Engineer: The target is a bacterial winged helix-turn-helix domain-containing protein, and the starting design is a 66-residue minibinder.

Target: MNRPTTEAPVVSPASVASSGQPALPAAAPVLSKLDSALLNILVKDGRASFADIARQLGISRAHARARVQALQASGVIELFGAVINPEKLGQVVSTFLDIQVSPVALEAVAQELADCNEVVSLYIMSDLRSLHVHALTDSVPTFEAFVRRHLFNRPEILSVDCKTLLTRVKNRRGGARL

Starting design: MESRRERRRRLKRELIDRFFSREINAGIRAARRAPNGGAASARELVRAAEERFRARREFIELLLEL

Co-folded model of the target and the binder:
Amino acid sequence: MNRPTTEAPVVSPASVASSGQPALPAAAPVLSKLDSALLNILVKDGRASFADIARQLGISRAHARARVQALQASGVIELFGAVINPEKLGQVVSTFLDIQVSPVALEAVAQELADCNEVVSLYIMSDLRSLHVHALTDSVPTFEAFVRRHLFNRPEILSVDCKTLLTRVKNRRGGARL
Amino acid sequence: MESRRERRRRLKRELIDRFFSREINAGIRAARRAPNGGAASARELVRAAEERFRARREFIELLLEL
Repeated sequence: MNRPTTEAPVVSPASVASSGQPALPAAAPVLSKLDSALLNILVKDGRASFADIARQLGISRAHARARVQALQASGVIELFGAVINPEKLGQVVSTFLDIQVSPVALEAVAQELADCNEVVSLYIMSDLRSLHVHALTDSVPTFEAFVRRHLFNRPEILSVDCKTLLTRVKNRRGGARL
Repeated sequence: MESRRERRRRLKRELIDRFFSREINAGIRAARRAPNGGAASARELVRAAEERFRARREFIELLLEL
């Protein structure tokens, strides 16, 4: 048995990268009360050890480890990572782009932008012809280069509304359903 | 309640947003407005849009610092 009183869950990049999306599930699995409580601990402290989780939930370390590993394997836990405040890294250009795209090209444009390191998040909106993109660059020149490389001279991109971030009032803390 | 400094910062961001949106859309649409000239004319229009974006870069960087 591993003796990891302080062992935090560790995820390799390969095991975190959920392979392609499964077919549309009929319904999301119902989380047990135990799994929900465990996820709430990890949402608040991703470095909580199995021993800490076990203590808080009144279960064995082995049980806590098994539940975390199962939640990772199923993709309920997508990844463990640091949440970085980019404002502490100096000047940054944080922009939100509402991009109108011709519907036939929507998925292709979305995939290309999803592959960009500058793109922090990207959503296909419910009208099936717009993308909501959060881009983060370390300077205006870098933002200009991103725009020129990916948005200029692309007939399938119809228009963009760009807004810079004024104030980050709340940063996401795990899933809203918890 | 918004202070005078907060209002000034917000108004500067609104100005930057307008510049970014206008210049990005100009670059997006440059190729569509290249009549008869094909790729060469479209490239010139895109280059012009890029130069306008770059010319405003220093001003935008100053606004972001404030």

How does it sit?

Analyst: Binder helix 1 runs along the target's 158–164 strand and adjoining loops, hydrogen-bonding to the backbone through R9, D17, S21, N25 and R32. Helix 2 lies against the target helix bearing V140, F143, E144 and R148. Every residue we discuss numbered above 66 is the target's. All structures and outcomes here are computed, not measured.

Engineer: Is the mutant with D17F and L64V predicted to bind more strongly?

Analyst: No, it appears to bind more weakly, and its placement is uncertain. D17 hydrogen-bonds to target T164, which phenylalanine's ring cannot do, while L64, on helix 2, only grazes the target. Position 17 is the likelier cause, though the mutations come together.

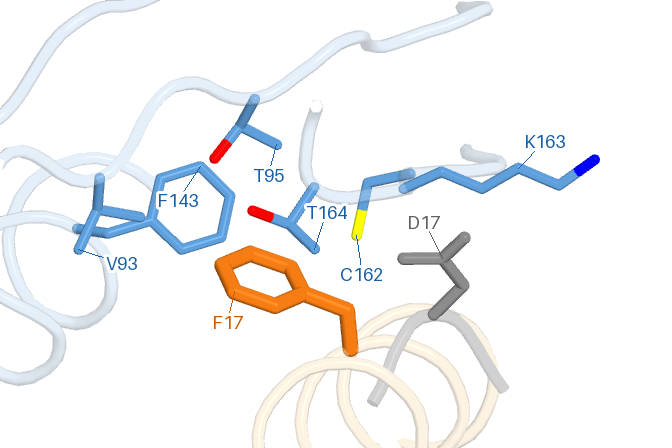
D17F near target C162, K163 and T164, with the old side chain gray, the new one orange and target residues blue. Each close-up shows one of several predicted models, with close polar atoms joined by dashes; the text goes by what most predictions agree on, which may be fewer bonds.

Engineer: Is the binder worse after R13H?

Analyst: No, it is predicted to bind better, and becomes the working design. R13, on helix 1, only brushes target residues 164–166. Histidine hydrogen-bonds to T164 and rests against L166, so a compact polar ring seems to fit this end of the strand better than a long, flexible chain.

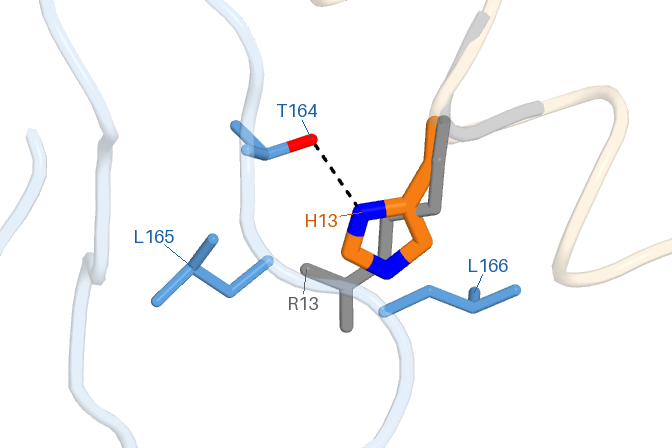
R13H beside target T164, L165 and L166.

Engineer: What happens to binding with L64T?

Analyst: It likely stays put, so L64 remains. Leucine's faint contact with target Q91, V93 and V140 disappears, as does I60's with V140. That tolerance adds to the suspicion on D17F.

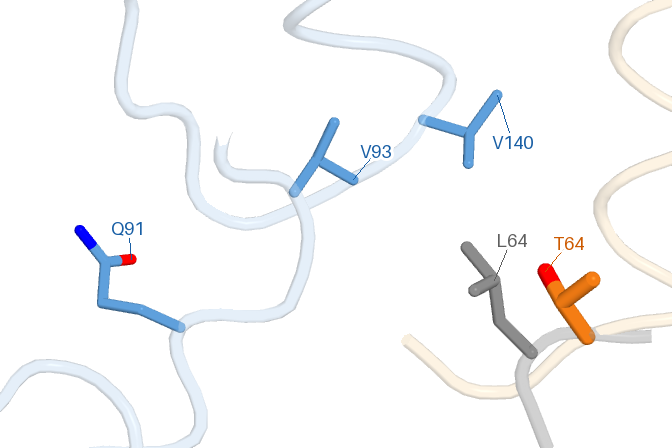
L64T with target Q91, V93 and V140.

Engineer: Give a verdict on R32L: tighter, looser or the same?

Analyst: Far looser, by prediction, with no reliable placement. R32 hydrogen-bonds to the backbone of target I157 and leans on L158. Leucine's side chain cannot donate that bond, which may anchor this end of helix 1.

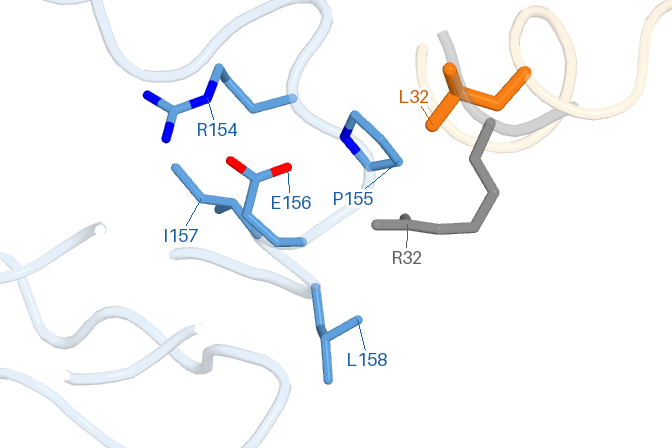
R32L, laid onto the earlier design's pose, near target I157 and L158.

Engineer: Do F19N and E23F together improve binding?

Analyst: Yes, a predicted improvement, and both carry forward. Position 19 makes no lasting contact either way. E23 hardly reaches target F152, whereas F23 lies against E144, V147 and F152, and neighboring F20 gains V93 and T95. Covering that largely nonpolar patch with a ring plausibly helps, though neither mutation is isolated.

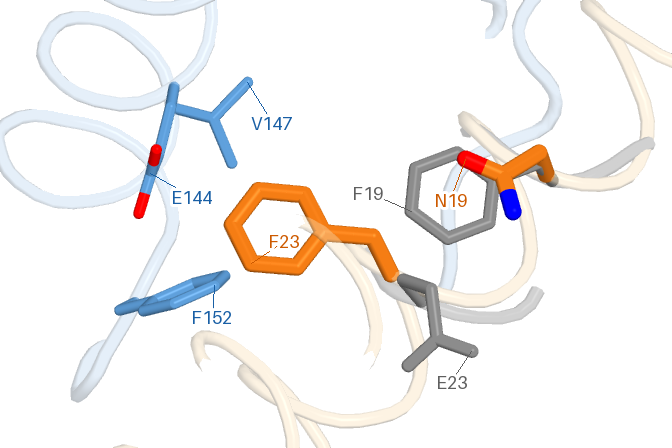
E23F and F19N, with target E144, V147 and F152.

Engineer: Is the mutant with R47E and R57H predicted to bind more strongly?

Analyst: Yes, it appears to, and both join the working design. Both sit on helix 2. Position 47 holds no steady contact before or after, and H57 keeps arginine's contact with target V140 but drops P141. The contacts don't explain the gain.

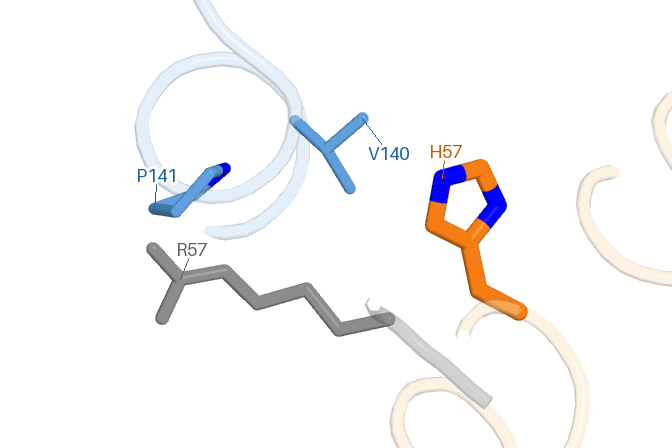
R57H beside target V140 and P141.

Engineer: Is the binder worse after D17S, R22D and I28R?

Analyst: No, predicted binding is about the same, and none is kept. S17 preserves aspartate's hydrogen bonds to target T164, and position 22 stays out of contact. R28 retains isoleucine's contacts with I157 and S159 and adds bonds to the backbone of R154, I157 and L158, while R32 loses its bond to P155. More hydrogen bonds need not mean a better design.

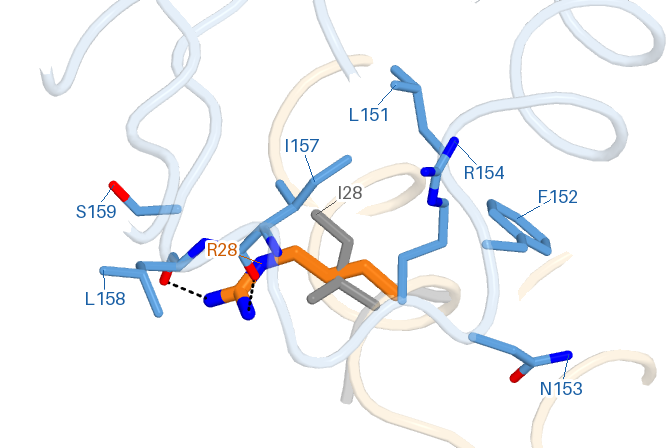
I28R near target R154, I157, L158 and S159.

Engineer: What happens to binding with E50A?

Analyst: It likely goes up, and A50 is adopted. E50, on helix 2, forms a salt bridge with target R148 but sits near the negatively charged E144. Alanine scarcely meets either, while E47 takes over the bridge and F23 reaches R148. The benefit probably comes from removing repulsion while R148 still has a partner.

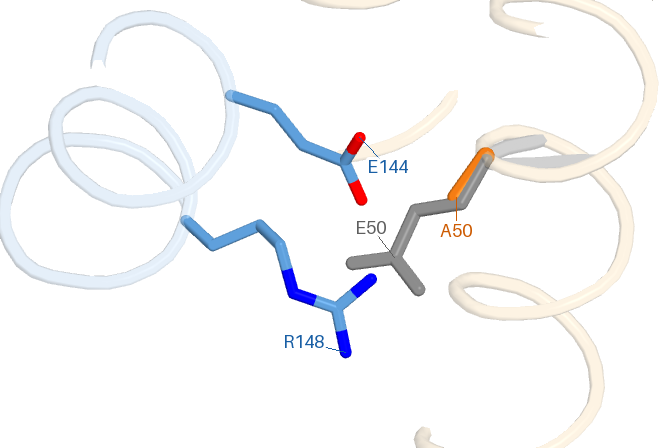
E50A with target E144 and R148.

Engineer: Your verdict on I28K?

Analyst: Far looser in the prediction, with no dependable binding position. I28 rests on target I157, and lysine may be a poor replacement for that nonpolar contact. Charge alone is an unconvincing explanation, since arginine is tolerated here in the earlier triple mutant, where it bonds to the target backbone.

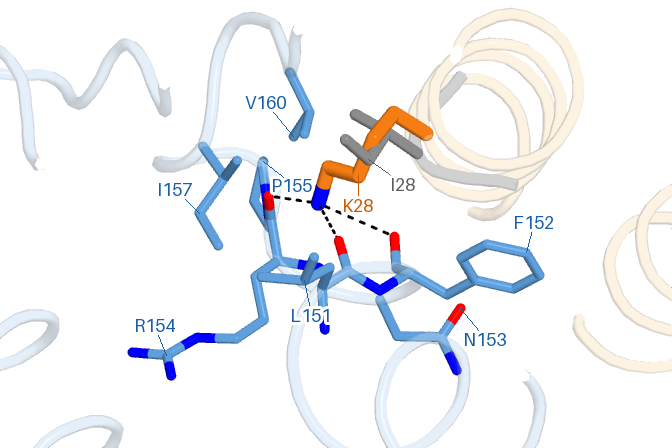
I28K near target L151, F152 and I157.

Engineer: Do D17G, I28M and E47P amount to an improvement?

Analyst: No, a predicted regression. G17 gives up the hydrogen bonds to target T164, and P47 the salt bridge to R148. Glycine and proline also tend to destabilize helices. M28 spreads beyond I157 to L151, F152, S159 and V160, but any benefit appears outweighed, and the blame can't be divided.

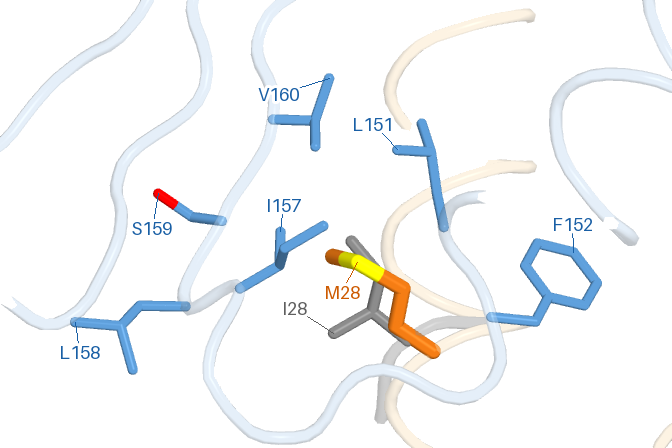
I28M among target L151, F152, I157, S159 and V160.

Engineer: Is the mutant with R9D, F20W and F23P predicted to bind more strongly?

Analyst: No, it appears to bind far more weakly, and has no trustworthy pose. R9 only skims target L166, but F20 nestles among V93, T95, F143, C162 and T164, and F23 covers E144, V147, R148 and F152. Tryptophan may crowd the first site, while proline removes the aromatic ring from the second and may kink helix 1.

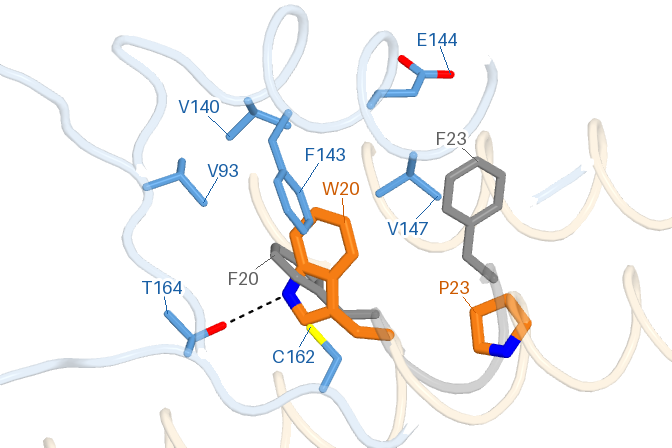
F20W and F23P near target V93, F143, V147 and C162.

Engineer: Is the binder worse after E47T and F53N?

Analyst: No, it is expected to bind about the same, and the working design stands. E47's bridge to target R148 and F53's contact with V140 both vanish, as does R54's bridge to E144. Helix 1 meanwhile gains contacts with L166 and T164. These helix 2 contacts look dispensable, or at least replaceable.

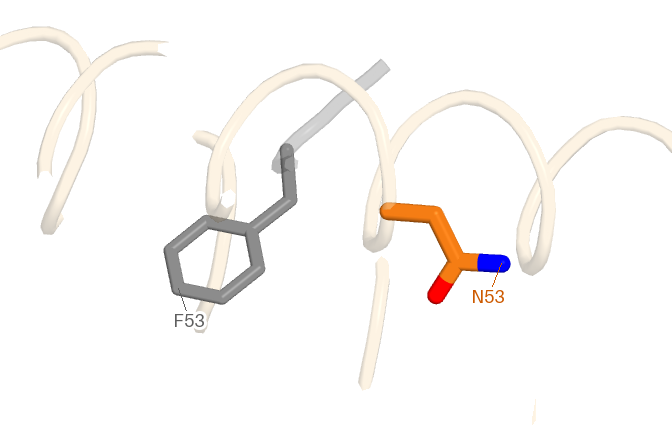
F53N, with the old binder laid onto the new pose and no target residue close enough to draw.

Engineer: What happens to binding with F20I and R32M?

Analyst: It likely drops sharply. I20 keeps target F143 and C162 but loses phenylalanine's reach to V93, T95 and T164. M32 forfeits arginine's bonds to the backbone of I157 and L158, echoing R32L. Either loss could matter, and this pairing can't separate them.

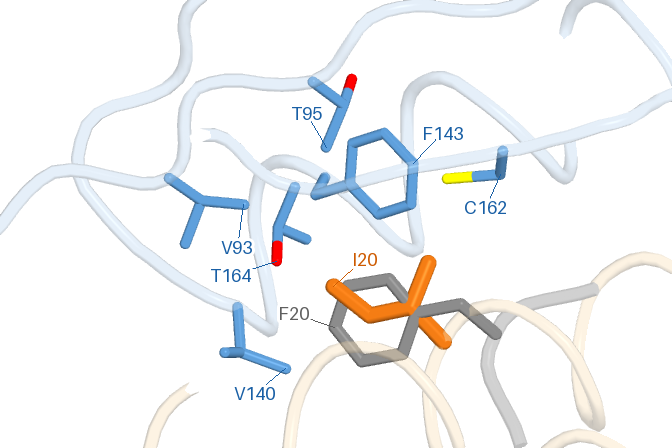
F20I among target V93, T95, F143, C162 and T164.

Engineer: And the verdict on F23R with E47R?

Analyst: Far looser, as modelled, and the binder's position is unresolved. Arginine replaces both the ring covering target V147 and F152 and the glutamate paired with R148. Both new charges could repel R148, though the earlier tolerance of R47 and T47 points more toward position 23.

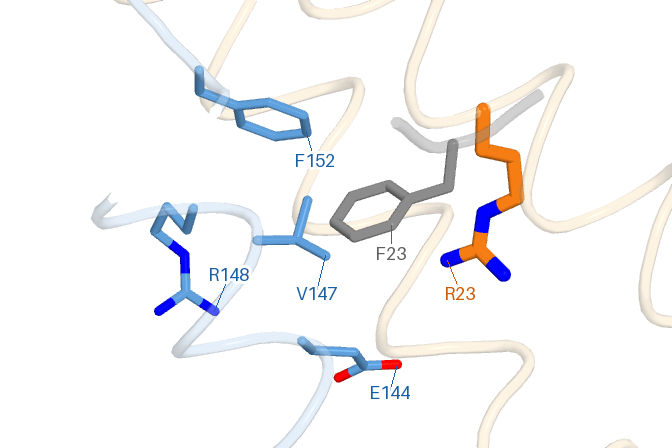
F23R near target E144, V147, R148 and F152.

Engineer: Does F23V alone improve binding?

Analyst: No, it is a large predicted regression. Of phenylalanine's contacts with target E144, V147, R148 and F152, valine retains only a faint one with F152. F20 also loses V93 and T95, and I24 loses C162. This isolates position 23: being hydrophobic seems insufficient without the size to span the patch.

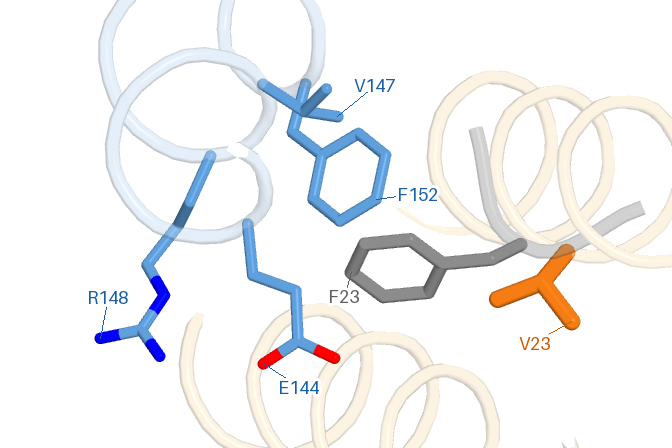
F23V beside target E144, V147, R148 and F152.

Engineer: Is the mutant with D17S, A31K and E44D predicted to bind more strongly?

Analyst: Yes, it appears stronger, and all three enter the working design. S17 preserves the bonds to target T164, and position 44 stays off the interface. Where A31 hardly meets F152 and N153, lysine lays its chain against F152 and hydrogen-bonds to N153. R9 and R10 also engage L166. K31 is a plausible contributor, but it isn't tested alone.

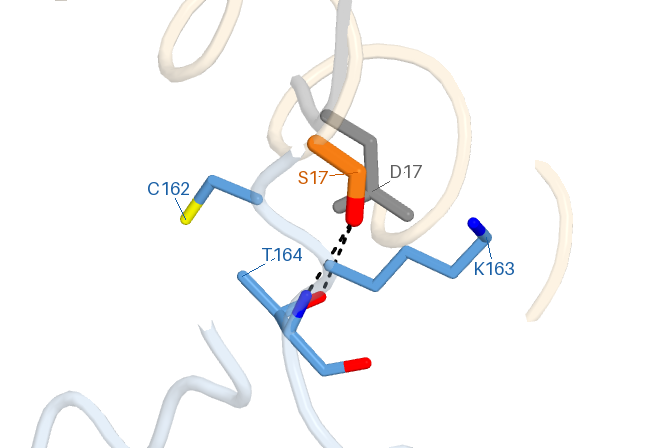
D17S beside target C162, K163 and T164.

Engineer: Is the binder worse after S21T and L62R?

Analyst: No, binding is computed to be about the same, so neither is retained. Threonine keeps serine's hydrogen bond to the backbone of target C162, presumably through its own hydroxyl. Position 62 has no settled contact either way.

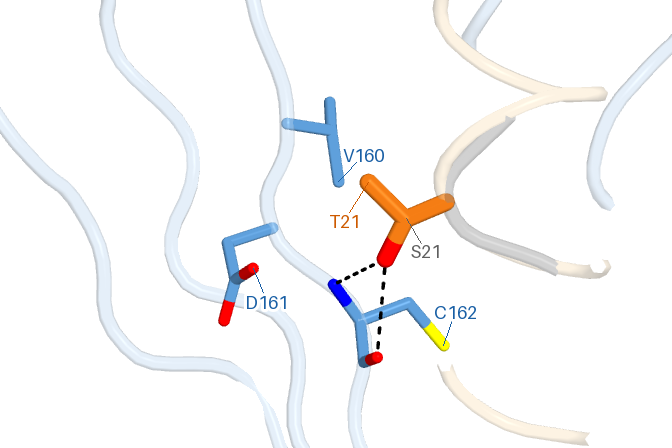
S21T beside target V160, D161 and C162.

Engineer: What happens to binding with R10V, I24F and G27Y?

Analyst: It likely falls steeply, and no convincing pose emerges. R10 lies against target L166, I24 fits among F143, V147, V160 and C162, and G27 passes just by F152. Bulky rings at 24 and 27 may push helix 1 away, though no single mutation can be blamed.

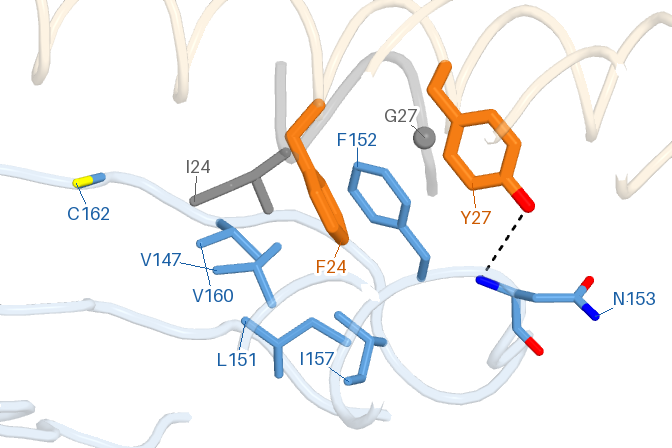
I24F and G27Y near target V147, F152, V160 and C162.

Engineer: Which design comes out best overall?

Analyst: The one carrying R13H, D17S, F19N, E23F, A31K, E44D, R47E, E50A and R57H. It is predicted to bind far better than the start, with a confidently modelled interface.

Final design: MESRRERRRRLKHELISRNFSRFINAGIRAKRRAPNGGAASARDLVEAAAERFRARHEFIELLLEL

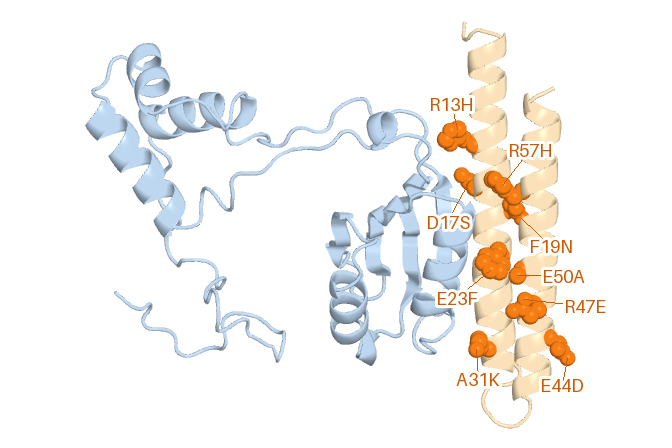
The whole final complex, with the target pale blue, the binder pale orange and side chains that differ from the start as orange spheres.

Engineer: So what does this target want from a binder?

Analyst: The predictions favor a nonpolar center on helix 1: F20 among target V93, T95 and F143, F23 across V147 and F152, and I24 against V160 and C162. Around it, they favor polar side chains that hydrogen-bond along the strand: histidine at 13 and serine or aspartate at 17 for T164, serine or threonine at 21 for C162, and the unvaried N25 for V160. Lysine at 31 appears to suit the F152–N153 edge. Arginine at 32 seems worth keeping, although its backbone bonds are absent from the final model.

Helix 2 looks more forgiving, but alanine is favored over glutamate at 50, near target E144. The predictions argue against valine at 23, lysine at 28 and leucine at 32. Less directly, from combined mutations, they discourage replacing F20, adding bulk at 24 and 27, losing the hydrogen bonds at 17, and putting proline in either helix.